A binder for YchJ, a UPF0225 protein from Nitrosophilus labii, faces a site that mixes aromatic and aliphatic side chains with acidic groups and exposed backbone. It must cover the greasy surface without depriving the polar groups of hydrogen-bond partners. All structures and effects described here come from computation, and none from experiment.

Target sequence: MAPDALTLMKSRYCAYATGKVHYIIKTTHPDNSDYTEDTKRWKEDIALFCKNTDFLKLTVLQFIDGKEEAYVTFSAILSSGELKEKSRFLKKDGKWLYVDGEFN

Starting nanobody: QVQLVESGGGLVQAGGSLRLSCAASGAPFSLMDMTWFRQAPGKEREFVAAVRSGDGSTTYLPSVKGRFTISRDNAKNTVYLQMSSLKPEDTAVYYCGGAVRLGLFQFRYKYYWGQGTQVTVSS

Folding the sequences together gives this model.
């Protein structure tokens, strides 16, 4: 269980880099647009993404902490290129969960 | 803001060639799936060719396979459609489309379209 959203974001990045599909699903907030109770297709999408992507570098640019809502802005270098995203996290039942992101 | 801008259309005789370009800005192009569509007057929009992000795999409309080649240059944020052995039935407005996930770690998609470029193949 991550103590804050920044730690959660880093652990999820590592989970994608190492193909830990169950961890990704477990740490996703119900408000996420991918969230579904029947997780078969969702697991397949995550696994395919992990297989086809090399995660080369992560740089945290900003962390906006809060009691129930937090944001992490990061840049990432992937095998396919560089991107920047602002990710949003919410606390649910004492646990930080990933909600959604927006490319910058 | 994401923008897709097509160029390279024009008038060409049957049997000729054209190369269409679509320049993307404001998006993580390396993560975009890119598609060419076309629409002839009075007809529905028709898929022509696609190239995926990731593995770069390509798909073609059967009637253009072997005549058209889609390719991408991630360094230039550009997708191309090389059209050869053009026929009058290839006459249409050609549209560039892009699809990218809402965020790096989301699998739902956001879609973008260009304004189109006219291709006219005379007999």
């Amino acid at each position: 269980m991550a103590p804050d959203a920044l730690t959660l974001m880093k652990s999820r990045y590592c989970a994608y880099a190492t193909g830990k599909v169950h961890y990704i699903i477990k740490t996703t907030h119900p408000d996420n647009s991918d969230y579904t109770e029947d997780t078969k297709r969702w697991k397949e999408d995550i696994a395919l993404f992990c297989k086809n992507t090399d995660f080369l570098k992560l740089t945290v640019l900003q962390f906006i902490d809060g009691k129930e809502e937090a944001y992490v802005t990061f840049s990432a270098i992937l095998s396919s290129g560089e991107l920047k995203e602002k990710s949003r996290f919410l606390k649910k039942d004492g646990k930080w969960l990933y909600v959604d992101g927006e490319f910058n | 803001q994401v923008q897709l801008v097509e160029s390279g259309g024009g008038l060409v005789q049957a049997g000729g060639s054209l190369r269409l370009s679509c320049a993307a800005s404001g998006a993580p192009f390396s993560l975009m799936d890119m598609t060419w569509f076309r629409q002839a007057p009075g007809k529905e929009r028709e898929f022509v060719a696609a190239v995926r992000s990731g593995d770069g795999s390509t798909t073609y409309l059967p009637s253009v396979k072997g005549r058209f080649t889609i390719s991408r240059d991630n360094a230039k944020n550009t997708v191309y459609l090389q059209m050869s052995s053009l026929k009058p039935e290839d006459t249409a407005v050609y549209y560039c489309g892009g699809a990218v996930r809402l965020g790096l770690f989301q699998f739902r998609y956001k879609y973008y379209w260009g304004q189109g470029t006219q291709v006219t193949v005379s007999s």

Numbering is sequential along each chain, not by an antibody scheme. The starting nanobody is modelled as binding mainly through CDR3, with some help from CDR1. Each trial mutates the baseline, the best nanobody so far.

## Trial 1: positions 100 and 103

Changing valine 100 to glycine and glycine 103 to tryptophan is predicted to weaken binding. No reliable pose emerges. Val100 rested on target Phe103, and Gly103 grazed target Glu85, Gly101 and Phe103, so lost packing and crowding by the large indole are both plausible causes.

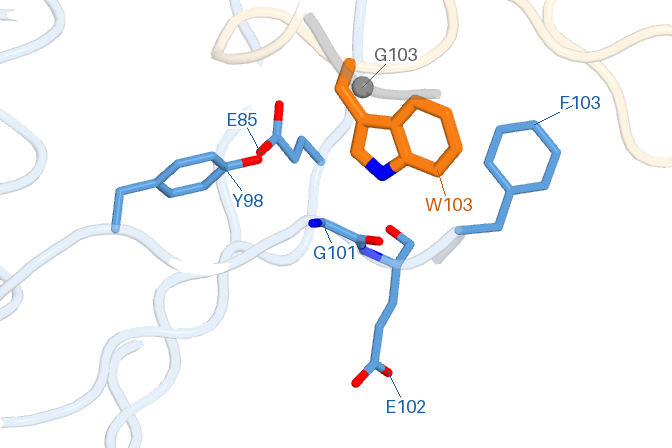
Glycine 103 to tryptophan near target Glu85, Gly101 and Phe103, with the old side chain gray, the new one orange and target residues blue. These views use one predicted model apiece and draw its polar contacts as dashes; the text goes by what most predictions agree on, which may be fewer bonds.

## Trial 2: positions 100 and 106

Relative to the baseline, valine 100 to isoleucine with glutamine 106 to asparagine is predicted to bind about the same. Ile100 makes no lasting contact. The shorter amide at 106 keeps its hydrogen bond to target Ser33 and trades Asp100 and Gly101 for Asn32 and Tyr98, apparently an even exchange. The baseline stays.

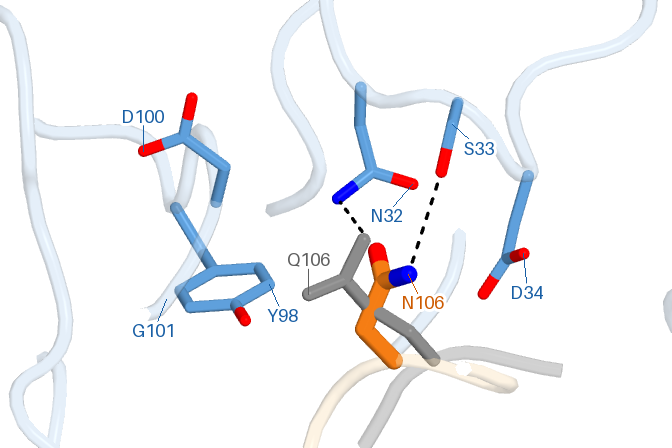
Glutamine 106 to asparagine near target Asn32, Ser33 and Tyr98.

## Trial 3: positions 30 and 106

With serine 30 to tyrosine and glutamine 106 to histidine in place, the binder is predicted to underperform the baseline. Its placement becomes uncertain. Ser30 hydrogen-bonded to the backbone of target Ser80, and Gln106 to Ser33 and Gly101; rigid rings may not reproduce those geometries.

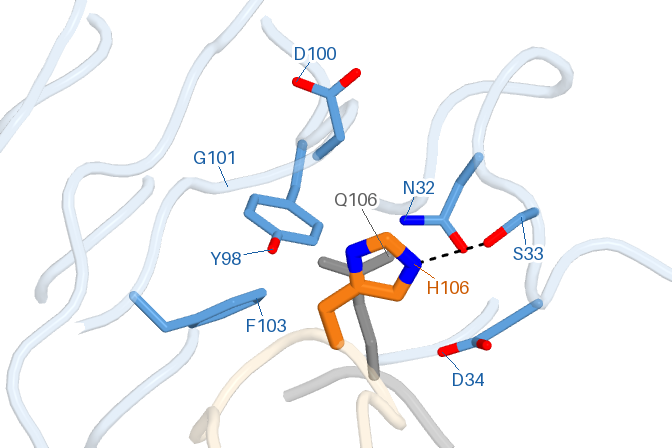
Glutamine 106 to histidine near target Ser33, Asp100 and Gly101.

## Trial 4: positions 31, 104 and 107

Leucine 31 to serine, leucine 104 to phenylalanine and phenylalanine 107 to valine are together predicted to reduce affinity. The model cannot settle on a pose. All three original residues covered hydrophobic target surface, including Leu83, Phe74 and Ile46 respectively, and two replacements offer less to pack with.

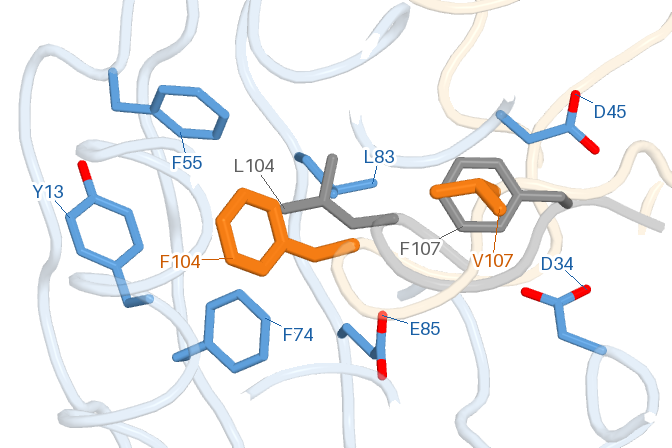
Leucine 104 to phenylalanine and phenylalanine 107 to valine, with target Phe74, Leu83, Asp34 and Ile46.

## Trial 5: positions 31 and 52

Changing leucine 31 to lysine and arginine 52 to serine is predicted to strengthen binding. The CDR1 residue leaves target Leu83 and Phe103 to lie against Gly81 and hydrogen-bond to the Glu82 backbone. Neither residue at CDR2 position 52 holds a contact.

The pose also shifts: Pro28, Val100 and Leu104 leave target Phe103 and Leu102 takes it up, while Leu104 reaches target Tyr13 and Phe105 reaches Met9. This reseating may explain the gain. Both mutations enter the baseline.

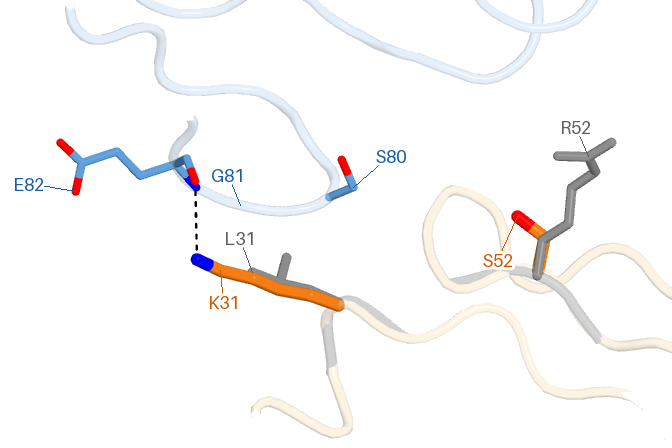
Leucine 31 to lysine and arginine 52 to serine, with target Ser80, Gly81 and Glu82 and the old binder laid onto the new pose.

## Trial 6: positions 53 and 104

Serine 53 to asparagine with leucine 104 to phenylalanine is expected to bind much like the baseline. Position 53 still only brushes target Ser80. The ring at 104 adds target Tyr16, Ala76 and Leu78 but gives up Phe49, and Gln106 loses its bond to target Asn32. The pocket seems to accept a larger hydrophobe, but neither mutation is kept.

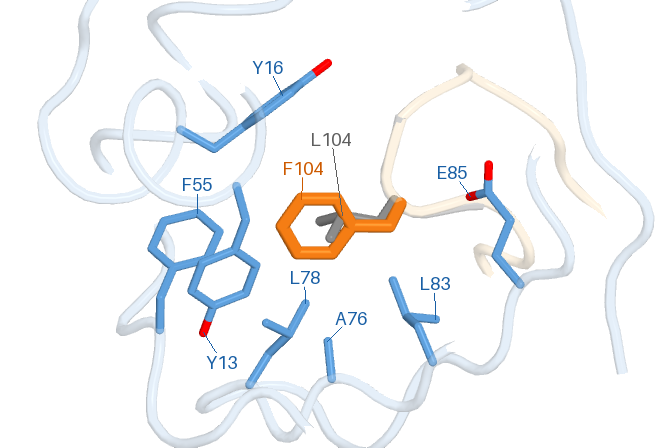
Leucine 104 to phenylalanine among target Tyr13, Tyr16, Phe55 and Leu78.

## Trial 7: positions 54 and 102

With glycine 54 to isoleucine and leucine 102 to phenylalanine, the binder is predicted to fall far below the baseline. No dependable pose remains. Gly54 lay close to target Asn52 and Ser80, and Leu102 against target Phe103. Added bulk could disturb either spot.

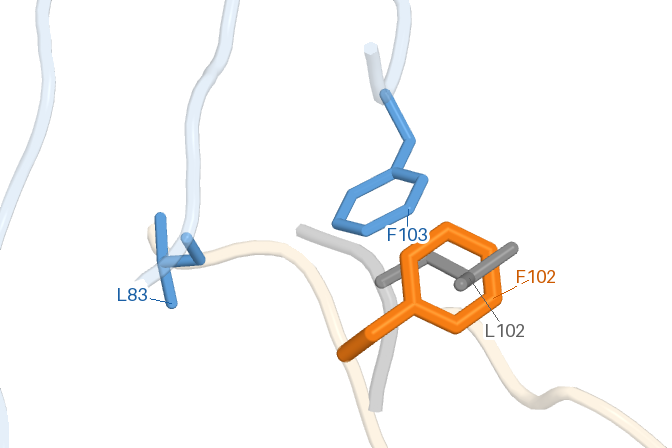
Leucine 102 to phenylalanine near target Leu83 and Phe103.

## Trial 8: positions 55, 102 and 103

Aspartate 55 to asparagine, leucine 102 to glutamate and glycine 103 to serine are jointly predicted to enhance affinity. Asp55 simply rested on target Asn52. Asn55, whose amide can donate hydrogen bonds, bonds to the Lys51 backbone and also pairs backbone to backbone with Asn52.

Ser103 adds a hydrogen bond to target Glu85 and packs against target Phe103, which Glu102 still touches. Binder Ser57 gains a bond to target Asn52. These additions seem to outweigh lost bonds to target Ser33 and from Phe105 to Glu85, and all three mutations are carried forward.

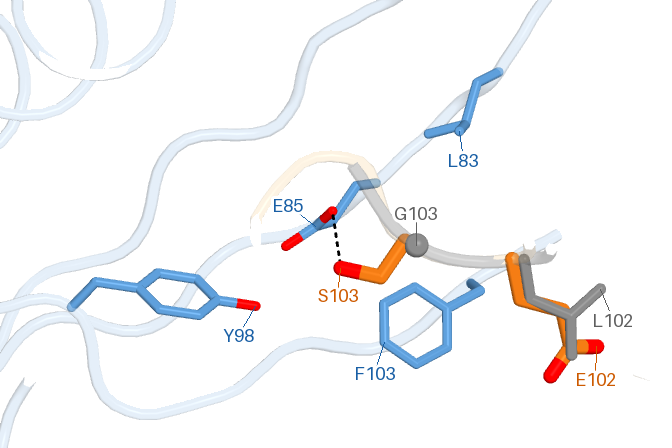
Glycine 103 to serine and leucine 102 to glutamate beside target Glu85 and Phe103.

## Trial 9: positions 52 and 54

Changing serine 52 to alanine and glycine 54 to serine leaves predicted binding about as it is. Ser54 hydrogen-bonds to target Asn52 and Ser79, but Ala52 loses touch with Asn52, and binder Asn55 and Ser57 lose their bonds to it. Gains and losses seem to cancel, and the baseline stands.

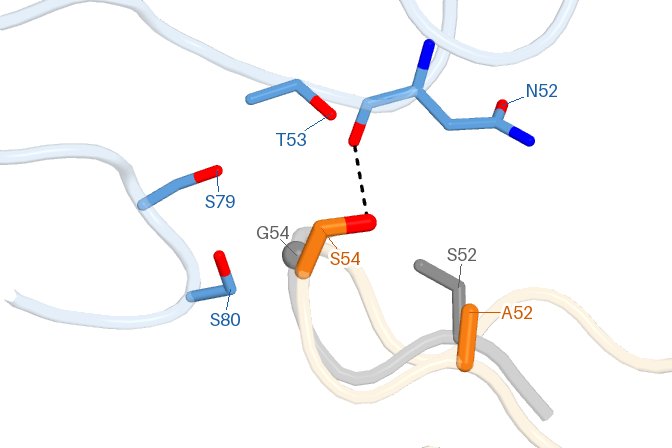
Glycine 54 to serine and serine 52 to alanine near target Asn52, Ser79 and Ser80.

## Trial 10: positions 104 and 107

Relative to the baseline, leucine 104 to asparagine with phenylalanine 107 to asparagine is predicted to bind far worse. The complex has no trustworthy pose. Leu104 sat among target Tyr13, Phe49, Phe55, Phe74 and Leu78, and Phe107 reached Ile46. Amides would likely shed water here with little in return.

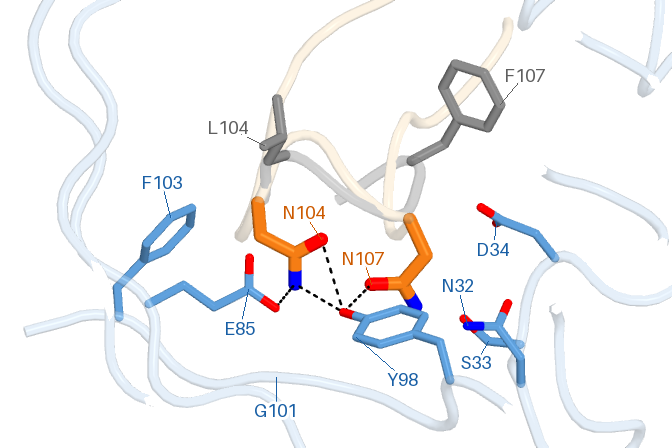
Leucine 104 to asparagine and phenylalanine 107 to asparagine, with target Asp34, Glu85 and Tyr98.

## Trial 11: positions 30, 54 and 105

With serine 30 to glycine, glycine 54 to proline and phenylalanine 105 to tryptophan, the binder is expected to trail the baseline. Position 30 remains marginal. Trp105 keeps the same packing partners and trades a bond to target Arg12 for one to Ser87. Pro54 meets target Ser80, but binder Asn55 and Ser57 release target Asn52, perhaps because proline constrains CDR2.

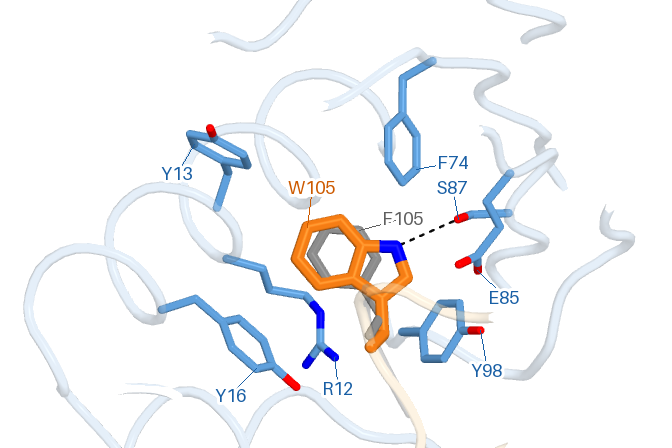
Phenylalanine 105 to tryptophan among target Arg12, Tyr16, Ser87 and Tyr98.

## Trial 12: positions 103 and 105

Serine 103 to glycine with phenylalanine 105 to tyrosine is predicted to reduce affinity sharply. The pose is left in doubt. Glycine removes the hydroxyl that bonded to target Glu85, while tyrosine adds one to a ring enclosed by target Met9, Tyr13, Tyr16 and Phe74. Either could be costly.

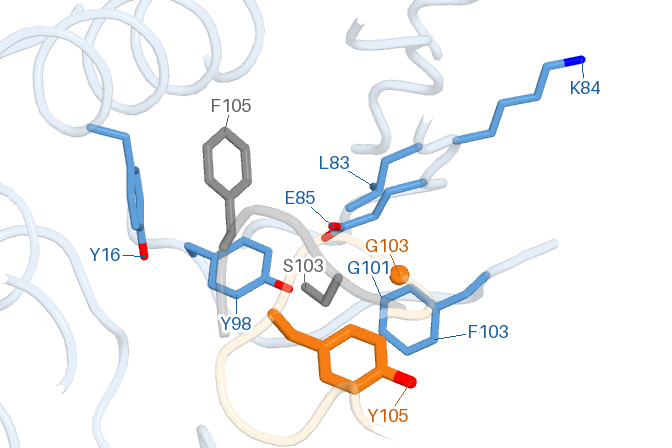
Phenylalanine 105 to tyrosine and serine 103 to glycine near target Tyr16 and Glu85, with the variant laid onto the earlier pose.

## Trial 13: positions 104 and 106

Changing leucine 104 to methionine and glutamine 106 to serine is predicted to weaken binding greatly. No convincing arrangement is found. Methionine is still hydrophobic but more flexible, and serine may be too short to replace glutamine's bond to target Asn32 and its packing on Tyr98 and Phe103.

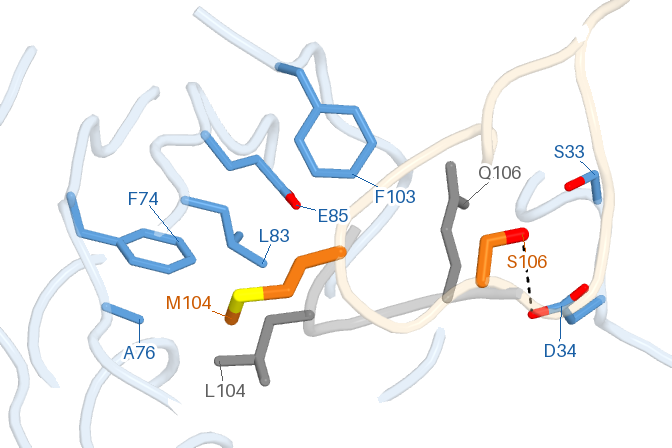
Leucine 104 to methionine and glutamine 106 to serine near target Ser33, Phe74 and Phe103.

## Trial 14: positions 31, 104 and 105

Lysine 31 to tyrosine, leucine 104 to phenylalanine and phenylalanine 105 to glutamine together give a design predicted to bind worse than the baseline. Tyr31 loses the bond to target Glu82, and CDR2 loses bonds to target Asn52. Phe104 remains well packed. Gln105 hydrogen-bonds to target Arg12, Glu85 and Ser87 but stops packing on Met9, Tyr13, Tyr16 and Phe74, suggesting that polar bonds may not repay lost burial.

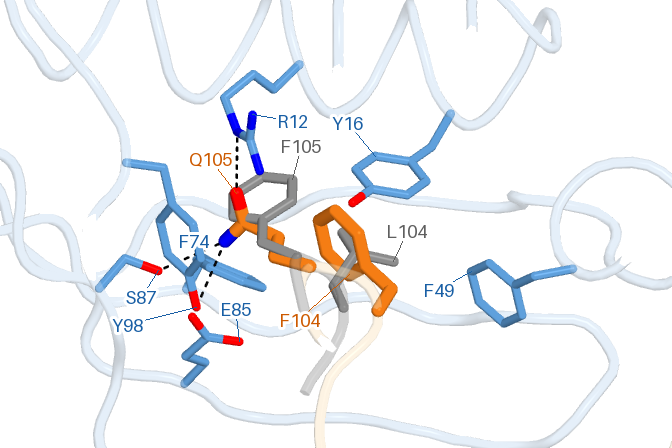
Leucine 104 to phenylalanine and phenylalanine 105 to glutamine among target Arg12, Tyr16, Phe74 and Glu85.

## Trial 15: positions 107 and 108

With phenylalanine 107 to leucine and arginine 108 to leucine, the binder is predicted to outbind the baseline. Leu107 retains target Asp34 and Asp45 but drops Ile46. Leu108 replaces Arg108 against target Phe103, which Glu102 leaves, and Phe105 regains its backbone bond to target Glu85. A nonpolar neighbor may suit that target ring, though the contacts only partly explain the gain. Both leucines are kept.

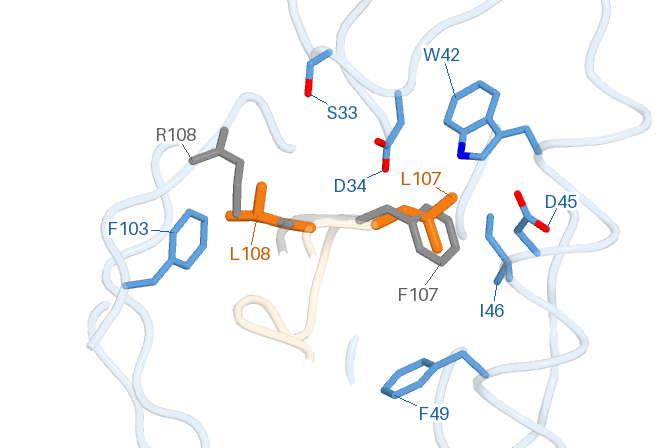
Phenylalanine 107 to leucine and arginine 108 to leucine near target Asp34, Asp45 and Phe103.

## Trial 16: positions 54, 103 and 108

Glycine 54 to alanine, serine 103 to glycine and leucine 108 to arginine are collectively predicted to be strongly affinity-reducing. Ala54 engages target Ser79 and Ser80, but Asn55 loses its bonds to target Lys51 and Asn52. Gly103 forfeits the Glu85 bond, and Arg108 returns charge beside target Phe103. The blame cannot be apportioned.

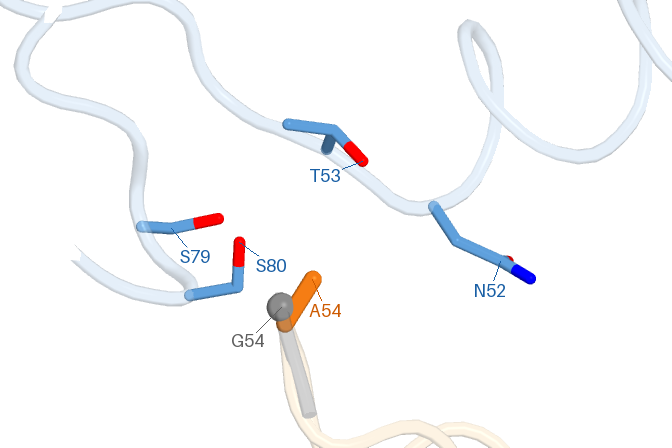
Glycine 54 to alanine near target Asn52, Ser79 and Ser80.

## Trial 17: positions 54, 107 and 109

Changing glycine 54 to threonine, leucine 107 to asparagine and tyrosine 109 to arginine is predicted to weaken binding severely. Asn107 keeps the backbone bond to target Asp34 but none of the packing, and Arg109 loses a faint contact with Phe49. Beside Thr54, Asn55 again loses its bonds to the target backbone. Both loops seem to loosen.

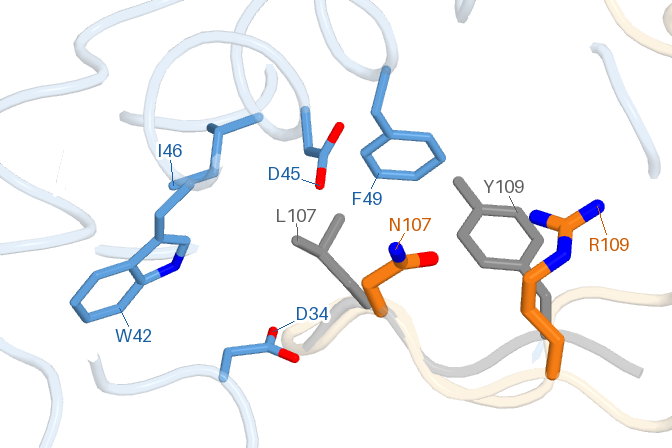
Leucine 107 to asparagine and tyrosine 109 to arginine near target Asp34, Asp45 and Phe49.

## Trial 18: positions 30 and 55

Relative to the baseline, serine 30 to arginine with asparagine 55 to tyrosine is expected to bind worse. Position 30 still just skims target Ser80. Tyr55 hydrogen-bonds to target Asp54 but abandons the Lys51 and Asn52 backbone, and binder Ser52 and Ser57 also lose target Asn52. One new bond apparently cannot replace that network.

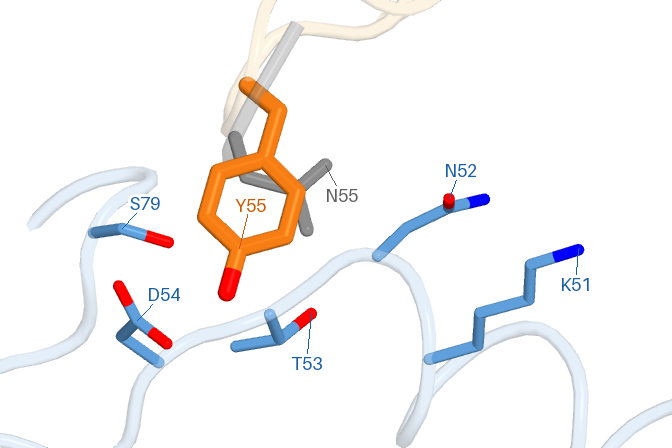
Asparagine 55 to tyrosine near target Lys51, Asn52 and Asp54.

## What the target wants

The best design comes from trial 15 and includes the mutations of trials 5 and 8. It is predicted to bind far better than the start, with moderate confidence in its interface.

Final nanobody: QVQLVESGGGLVQAGGSLRLSCAASGAPFSKMDMTWFRQAPGKEREFVAAVSSGNGSTTYLPSVKGRFTISRDNAKNTVYLQMSSLKPEDTAVYYCGGAVRESLFQLLYKYYWGQGTQVTVSS

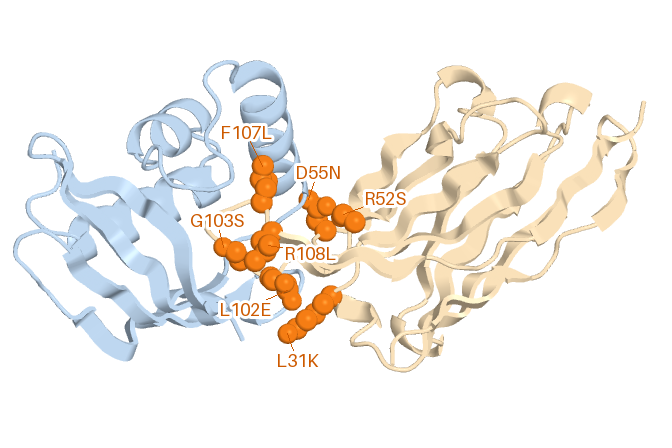
The final complex, with the target pale blue, the binder pale orange and side chains that differ from the start as orange spheres.

The predictions favor a hydrophobic CDR3 core: leucine at 104, where phenylalanine also seems tolerated, and phenylalanine at 105, both packed among the target's aromatic residues. Leucines at binder positions 107 and 108 cover target Asp34, Asp45 and Phe103.

Around that core they favor well-placed hydrogen bonds: binder Ser103 to target Glu85, an amide at 106 to Asn32, Lys31 to the Glu82 backbone, and Asn55 and Ser57 to the target's Lys51–Asn52 stretch. Binder position 54 does best kept small, as glycine or perhaps serine.

They disfavor polar replacements at 104, 105 and 107, a return to glycine at 103, and bulk at 54 or 55. Because every mutation was tried in company, these preferences for single positions remain inferences.